# Editing a minibinder against an Rv3651-like N-terminal domain-containing protein

An isoleucine on a target helix formed a hydrophobic landmark in the binding site, among threonines, serines and acidic side chains. The target was an Rv3651-like N-terminal domain-containing protein from Mycobacteriaceae, and the starting design was a four-helix minibinder of 73 residues.

Target sequence: MSRDWLLLETLGGEPVVVADGARSQKLVPVSTFLRRSPHLSAIQTAVAETVNTATSLVSITPKGNRVIRTEPVRMTDGTVHGVHVWVGAAAAEPPARVMPGPLLWNLTTGIATDTPQSLRNSGLNPDTGVAANRAFTDDITARNMSSRESEVLARAAEAEPGTTYCATWKVDDWRGEPIAVGFVTRVGLEPAGGGREHVIARAMNWRSQSG

Starting design: GPEKARAYLDRLAEEKKGDPDVQRLVELMRRLLDAYVAGSPEAKAIVAEIGDQATGRVLRKYFIRFIHELDSD

Co-folded model of the target and the binder:
């Protein structure tokens, strides 16, 4: 039986598993998560190629009996935040993807850049026309962020570069329906021109399985 | 809420009493909190002034934490 799609965070050294289908994982190294898989090496190769090319790939395992499908999770600036990977029989259709949404917090400028998918995953109304960029410090009386997300933002702003956080939380969406949101972010230093560096938190969210 | 935010500002002011940039930022954030509680339209101008003061990584983290404390129950 085919496994679900695995969501990998790929901004560090070894990719880490953050979700298995809708089940959130706590930064499990891919080599640990797939330690019993005969396809680990082929998966690692496909993931690395997907990060390098920023394109979807379809690969065949060495014996030709399994297909590896990878999908990059690209931020609006082209950076690959993660990779969705599925392995199955060549004739099998992969299950529906639990769609990850990339986003970015510039902790130096105070600007959050969302994507349509990250907004949907967070429970915001997709029809409001909310701008993709929001200054999280411009108006403290109008919030586009849950208290759980803002806690992660505050912790990211206080963290040393290289730090990774993951969390899963429950919130009500814009309709009042309970949802669970999985979230991962990695803090780093990125060039900003003129010899300057900005502190950037690159992130992904997804709809997590709720109880 | 406002009580958590004020407690945070008091802690920050004490912990960083030797840092005049942080003290100036705390003073601005206290003015902002008062304006926010009062529903004053001046809050927007104060946010803009804080933005100018907190353009660097070191100071912006304090404002981000303040906002979180204000938003949390």
């Amino acid at each position: 039986m085919s496994r679900d799609w695995l969501l990998l965070e790929t901004l560090g050294g070894e990719p880490v598993v953050v979700a298995d289908g809708a089940r959130s994982q706590k930064l499990v190294p891919v080599s640990t998560f797939l330690r019993r898989s005969p396809h680990l090496s082929a998966i690692q190769t496909a993931v690395a190629e997907t990060v390098n090319t920023a394109t979807s790939l379809v690969s065949i395992t060495p014996k030709g009996n399994r297909v590896i499908r990878t999908e990059p999770v690209r931020m609006t600036d082209g950076t690959v935040h993660g990779v969705h990977v599925w392995v199955g029989a060549a004739a099998a259709e992969p299950p529906a993807r639990v769609m990850p949404g990339p986003l970015l917090w510039n902790l130096t400028t105070g600007i959050a850049t969302d994507t349509p998918q990250s907004l949907r995953n967070s429970g915001l109304n997709p029809d409001t026309g909310v701008a993709a960029n929001r200054a999280f410090t411009d108006d403290i009386t109008a919030r586009n962020m849950s208290s759980r997300e803002s806690e992660v933002l505050a912790r990211a702003a206080e963290a040393e570069p290289g730090t990774t956080y993951c969390a899963t939380w429950k919130v009500d969406d814009w309709r009042g329906e309970p949802i669970a949101v999985g979230f991962v972010t990695r803090v780093g230093l990125e060039p900003a021109g003129g010899g300057r560096e900005h502190v950037i938190a690159r992130a992904m969210n997804w709809r997590s399985q709720s109880g | 809420g406002p009580e958590k935010a004020r407690a945070y500002l008091d802690r920050l002011a004490e912990e960083k009493k030797g840092d005049p940039d942080v003290q100036r930022l705390v003073e601005l954030m206290r003015r902002l909190l008062d304006a926010y509680v009062a529903g004053s339209p001046e809050a927007k101008a104060i946010v803009a002034e804080i933005g100018d003061q907190a353009t660097g990584r070191v100071l912006r983290k304090y404002f981000i934490r303040f906002i979180h404390e204000l938003d949390s129950d």

That isoleucine, target I140, met binder helices 2 and 4. Helix 4 also reached the target loop around T108 and the helix carrying S150 through E158. All edits were in the binder, and all residues numbered above 100 belong to the target. Structures and outcomes alike came from computation, and nothing was measured in a laboratory. Each candidate was compared with its parent, the best design up to that point.

## 1. D to M at position 71

Binder D71, near the end of helix 4, only grazed target I140. Replacing it with methionine left predicted affinity about the same, and the edit was not kept. M71 rested against I140 and S150, and binder R60 gained a hydrogen bond to the T109 backbone. Binder Y36 and R65 lost their packing against T141 and A154, respectively, which may have offset those gains.

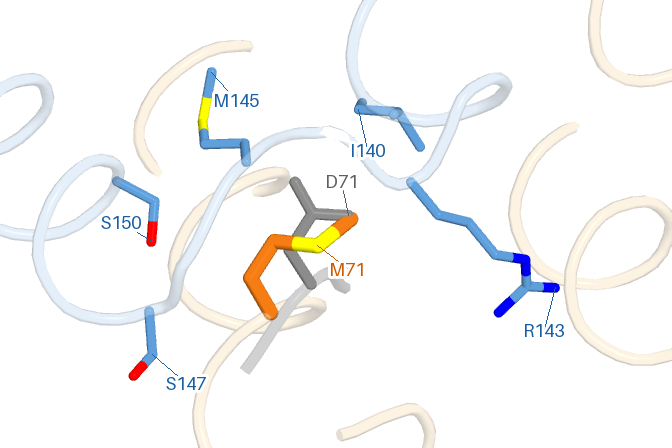
D to M at position 71, with the old side chain in gray, the new one in orange, and target residues including I140 and S150 in blue. In every panel, a dashed line is a polar contact in that particular model; some don't hold up in repeat predictions, and the text doesn't count them.

## 2. G to Q at position 51

G51, in helix 3, had no lasting contact with the target. With glutamine there, predicted affinity was higher, and this candidate became the parent. Q51 hydrogen-bonded to target T137 and D138. Its amide probably helped by reaching polar groups that glycine could not, and glutamine also tends to suit a helix better.

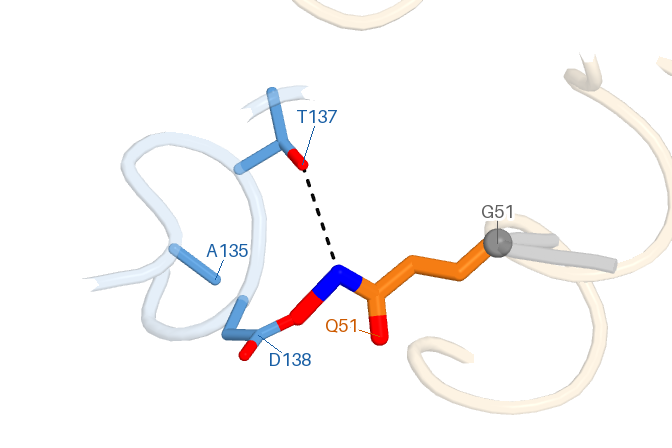
G to Q at position 51, beside target A135, T137 and D138.

## 3. R to Y at position 57

R57, in helix 4, hydrogen-bonded to the backbone of target A159 and lay against V199. Tyrosine gave lower predicted affinity, so the parent was retained. Y57 touched L107, A157 and V199 and hydrogen-bonded to the A157 backbone. These plausible contacts did not explain the decline.

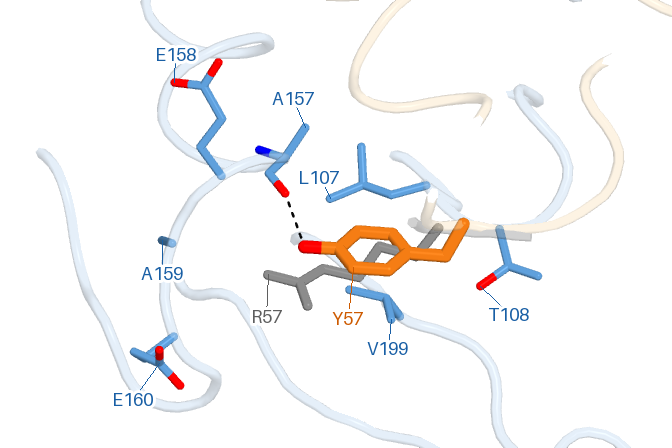
R to Y at position 57, with target residues including L107, A157, A159 and V199.

## 4. A to L at position 43, R to Y at position 57 and R to M at position 60

A43, in helix 3, made no consistent contact, while R57 met target A159 and V199. R60, in helix 4, lay along T108, T109 and G110 and hydrogen-bonded to the T108 backbone. Predicted affinity was higher with the three edits, and all were carried forward.

L43 reached target T141, M60 settled against L107 and G110, and Y57 made the same contacts as in candidate 3. Binder V47 also gained contact with T137, and F63 with I140. Since tyrosine alone had been unfavorable, the gain apparently required one or both of the other edits, perhaps through added nonpolar packing. Their contributions were not separated.

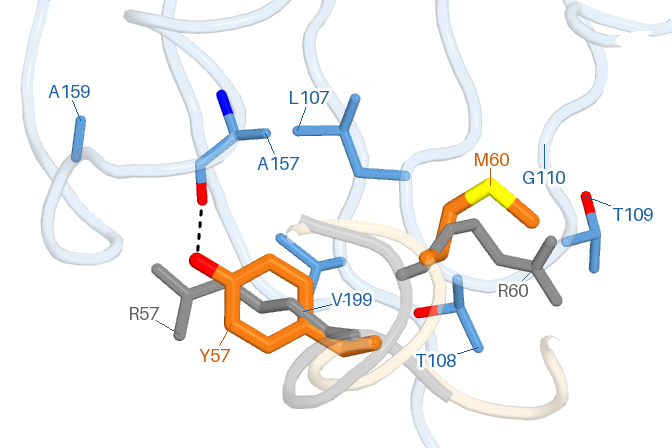
R to Y at position 57 and R to M at position 60, with target residues including L107, G110, A157 and V199.

## 5. K to V at position 61 and R to S at position 65

On helix 4, K61 lay against target A157 and E158, and R65 formed a salt bridge with E158. The double edit made predicted affinity far lower and was discarded. V61 touched only A157, S65 had no stable partner, and binder H68 lost its hydrogen bond to the E151 backbone. Removing both positive charges beside the acidic E158 was a likely cause, although neither edit was tested alone.

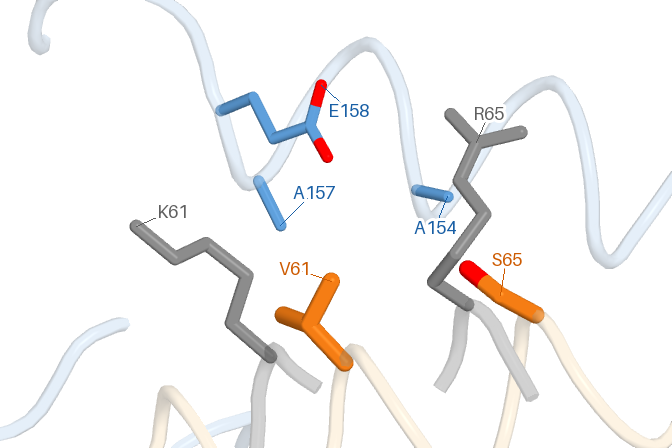
K to V at position 61 and R to S at position 65, near target A154, A157 and E158.

## 6. K to L at position 61 and R to F at position 65

The same two partners of target E158, K61 and R65, were next replaced with bulky hydrophobic residues. Predicted affinity was far lower than the parent's, and neither edit was kept. The binder could not be placed reliably, so no new contacts could be described. Together with candidate 5, this suggested that the patch favored positive charge, for which nonpolar bulk was no substitute.

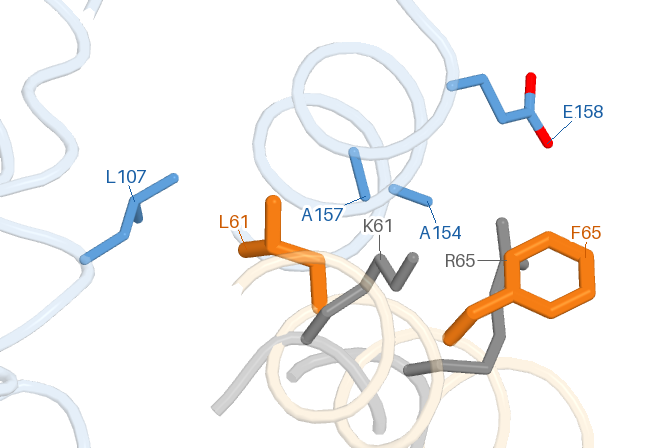
K to L at position 61 and R to F at position 65, with target L107, A154, A157 and E158.

## 7. D to M at position 71

The edit from candidate 1 was repeated on the current parent, in which D71 rested against target S150. This time predicted affinity was higher, and methionine was retained.

M71 again touched I140 and S150. Elsewhere, binder Y36 gained a backbone hydrogen bond with R143, V47 reached T141, and H68 reached A154. The Q51 hydrogen bond to T137 was lost, as was packing of Y57 against L107 and I67 against F136. A nonpolar side chain plausibly suited I140 better than a carboxylate did, but the benefit evidently depended on the rest of the binder.

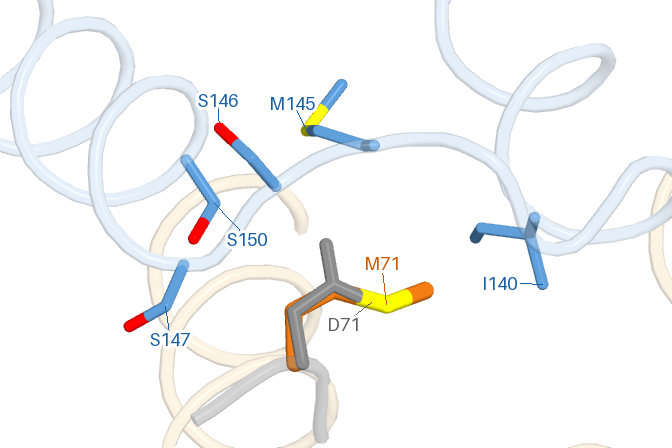
D to M at position 71, with target residues including I140, M145 and S150.

## 8. V to A at position 47 and Q to F at position 53

In helix 3, V47 touched target T137 and T141, whereas Q53 had no regular target partner. The pair of edits yielded higher predicted affinity and a new parent.

A47 kept only the T137 contact, and F53 did not engage the target. Binder Q51 now lay against A135, and G56 formed a backbone-to-backbone hydrogen bond with T108, although Y36 lost a hydrogen bond to R143. The smaller side chain at position 47 may have let the binder sit closer, but an indirect effect of F53 could not be excluded.

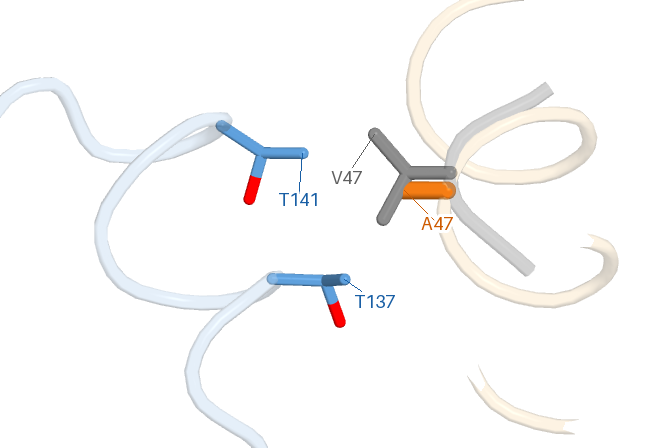
V to A at position 47, beside target T137 and T141.

## 9. T to D at position 55

T55, in the loop before helix 4, only brushed target T108. Predicted affinity was essentially unchanged with aspartate, and the parent stayed. D55 made no persistent contact, so the added charge apparently found no partner.

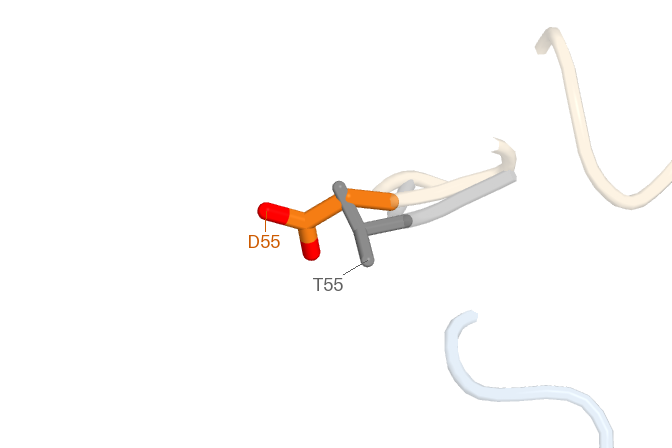
T to D at position 55, with no target residue close enough to be drawn.

## 10. A to Y at position 54

A54, in the same loop, also had only marginal contact with target T108. The tyrosine candidate had lower predicted affinity and was set aside. Y54 did not settle on the target, and binder M60 lost contact with T108 while Y57 regained L107. The large ring may have disturbed how the neighboring binder residues met the target loop.

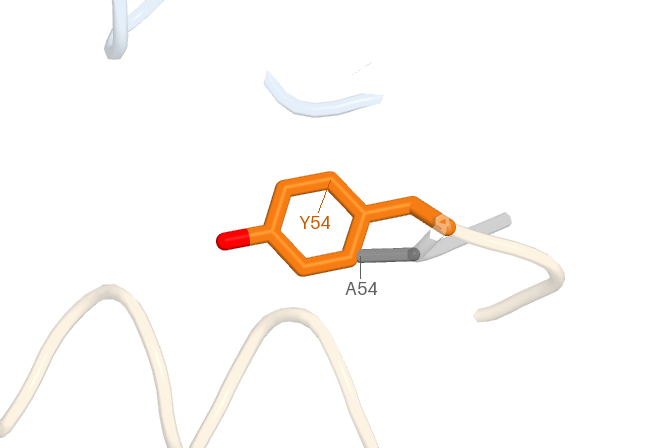
A to Y at position 54, with no target residue within drawing range.

## 11. E to R at position 15

E15, in helix 1, had no sustained contact with the target. Reversing its charge left predicted affinity similar, and the edit was not adopted. R15 likewise stayed out of the interface. The contact of Q51 with A135 and the hydrogen bond of G56 with T108 both disappeared, suggesting that neither was decisive.

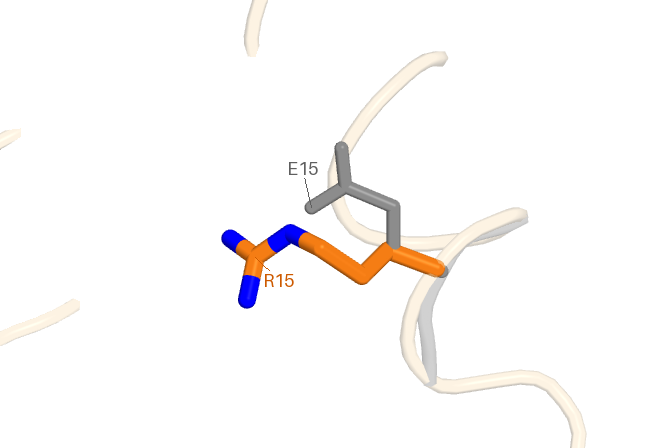
E to R at position 15, with no target residue near enough to appear.

## 12. I to N at position 64 and I to F at position 67

On helix 4, I64 sat in a hydrophobic patch formed by target F136, L153, A154 and A157, and I67 touched I140. Predicted affinity held about level, so the parent was kept.

N64 contacted only F136 and L153, whereas F67 spread across D139, I140, M145 and S150. Binder I50 and Q51 gained contacts with T137, while Y36, M60 and F63 lost contacts with R143, T108 and I140, respectively. The larger ring may have compensated for a polar residue in a nonpolar patch, but both edits could also have been neutral.

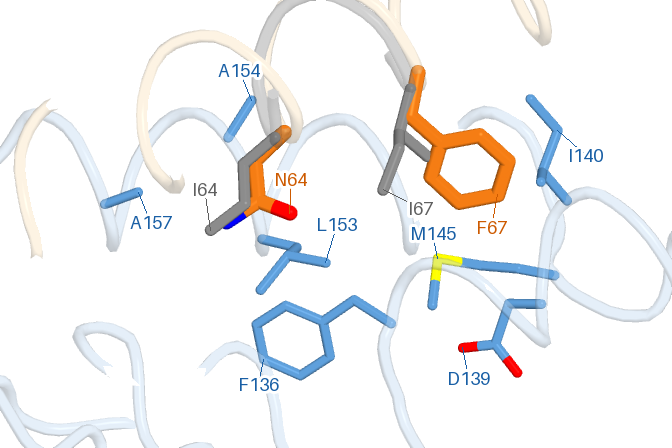
I to N at position 64 and I to F at position 67, with target residues including F136, I140, M145 and L153.

## 13. K to H at position 16

K16, in helix 1, lay outside the interface. Histidine made no appreciable difference to predicted affinity and was not carried forward. H16 also lacked a target partner, which probably explained the result.

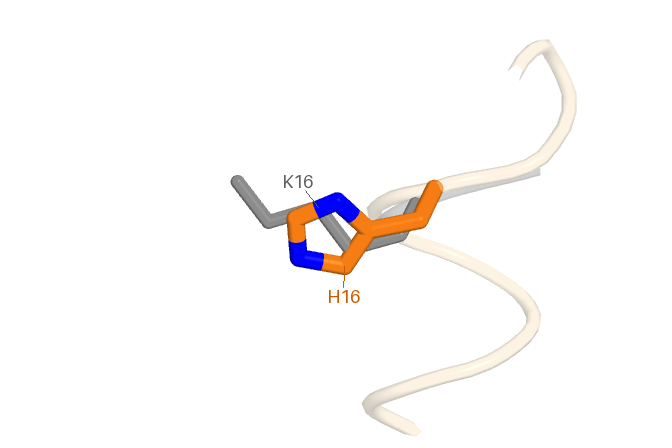
K to H at position 16, with no target residue close enough to show.

## 14. Y to L at position 62

Y62 belonged to helix 4 but made no lasting target contact. With leucine, predicted affinity was comparable to that of the parent, which remained in place. L62 did not engage the target either, so the ring appeared dispensable despite its place beside K61 and F63.

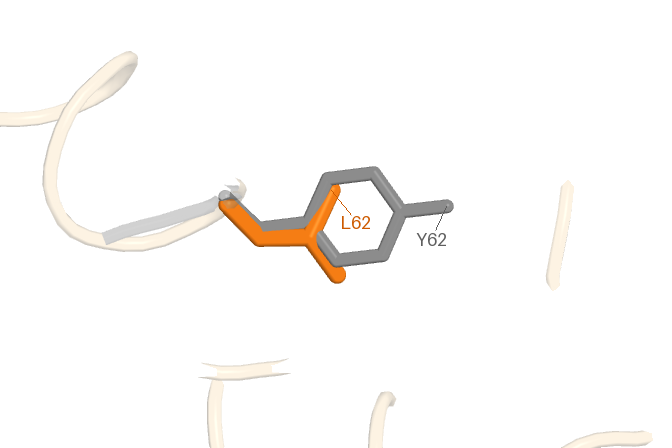
Y to L at position 62, with no target residue near enough to be drawn.

## 15. A to V at position 47

A47 rested against target T137, and this edit restored the original valine while leaving F53 in place. Predicted affinity was lower, and alanine was retained. V47 still touched T137, but the backbone hydrogen bond between binder G56 and target T108 was lost.

This reversal isolated a benefit of alanine, consistent with limited room beside T137. The lost hydrogen bond was probably not the whole explanation, since candidate 11 had lost it without evident cost.

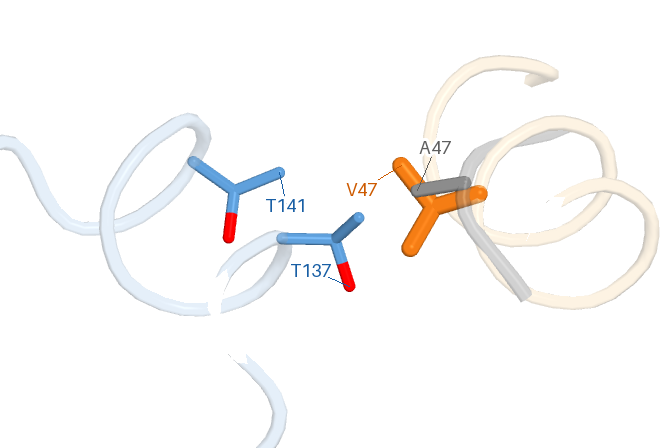
A to V at position 47, beside target T137 and T141.

## 16. M to F at position 71

M71 lay against target I140 and S150. Phenylalanine produced about the same predicted affinity, and methionine stayed. F71 kept the I140 contact and exchanged S150 for R143 and M145, suggesting that this position could accommodate either hydrophobic shape.

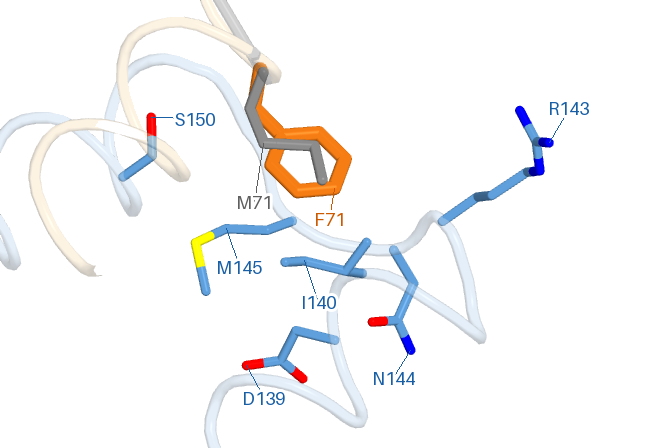
M to F at position 71, with target residues including I140, R143, M145 and S150.

## The final design and what the predictions favored

Candidate 8 was the best design overall, with far higher predicted affinity than the start and a confidently modelled interface. Its edited residues were L43, A47, Q51, F53, Y57, M60 and M71.

Final design: GPEKARAYLDRLAEEKKGDPDVQRLVELMRRLLDAYVAGSPELKAIAAEIQDFATGYVLMKYFIRFIHELMSD

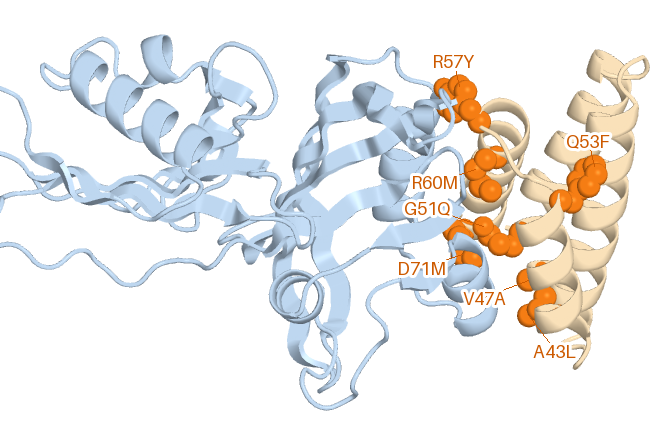
The final complex, with the target in pale blue, the binder in pale orange, and side chains that differ from the start as orange spheres.

Binder helix 4 carried most of the interface. The predictions favored keeping the basic pair K61 and R65 beside target E158, and a hydrophobic residue, methionine or phenylalanine, at position 71 against I140. Binder Y36, F63 and I67 also surrounded I140, I64 covered the patch at F136 and L153, and H68 hydrogen-bonded to S150 and the E151 backbone. None of those five positions was edited alone.

On helix 3, the predictions favored a small residue at position 47 and a hydrogen-bonding glutamine at position 51, whose partner in the final model was the target T109 backbone. L43, Y57 and M60 were favored as a set. Edits at positions 15, 16, 55 and 62 offered no clear gain. The predictions argued against replacing both basic residues beside E158 with uncharged ones, restoring valine at position 47, placing a bulky tyrosine at position 54, or introducing Y57 without its accompanying edits.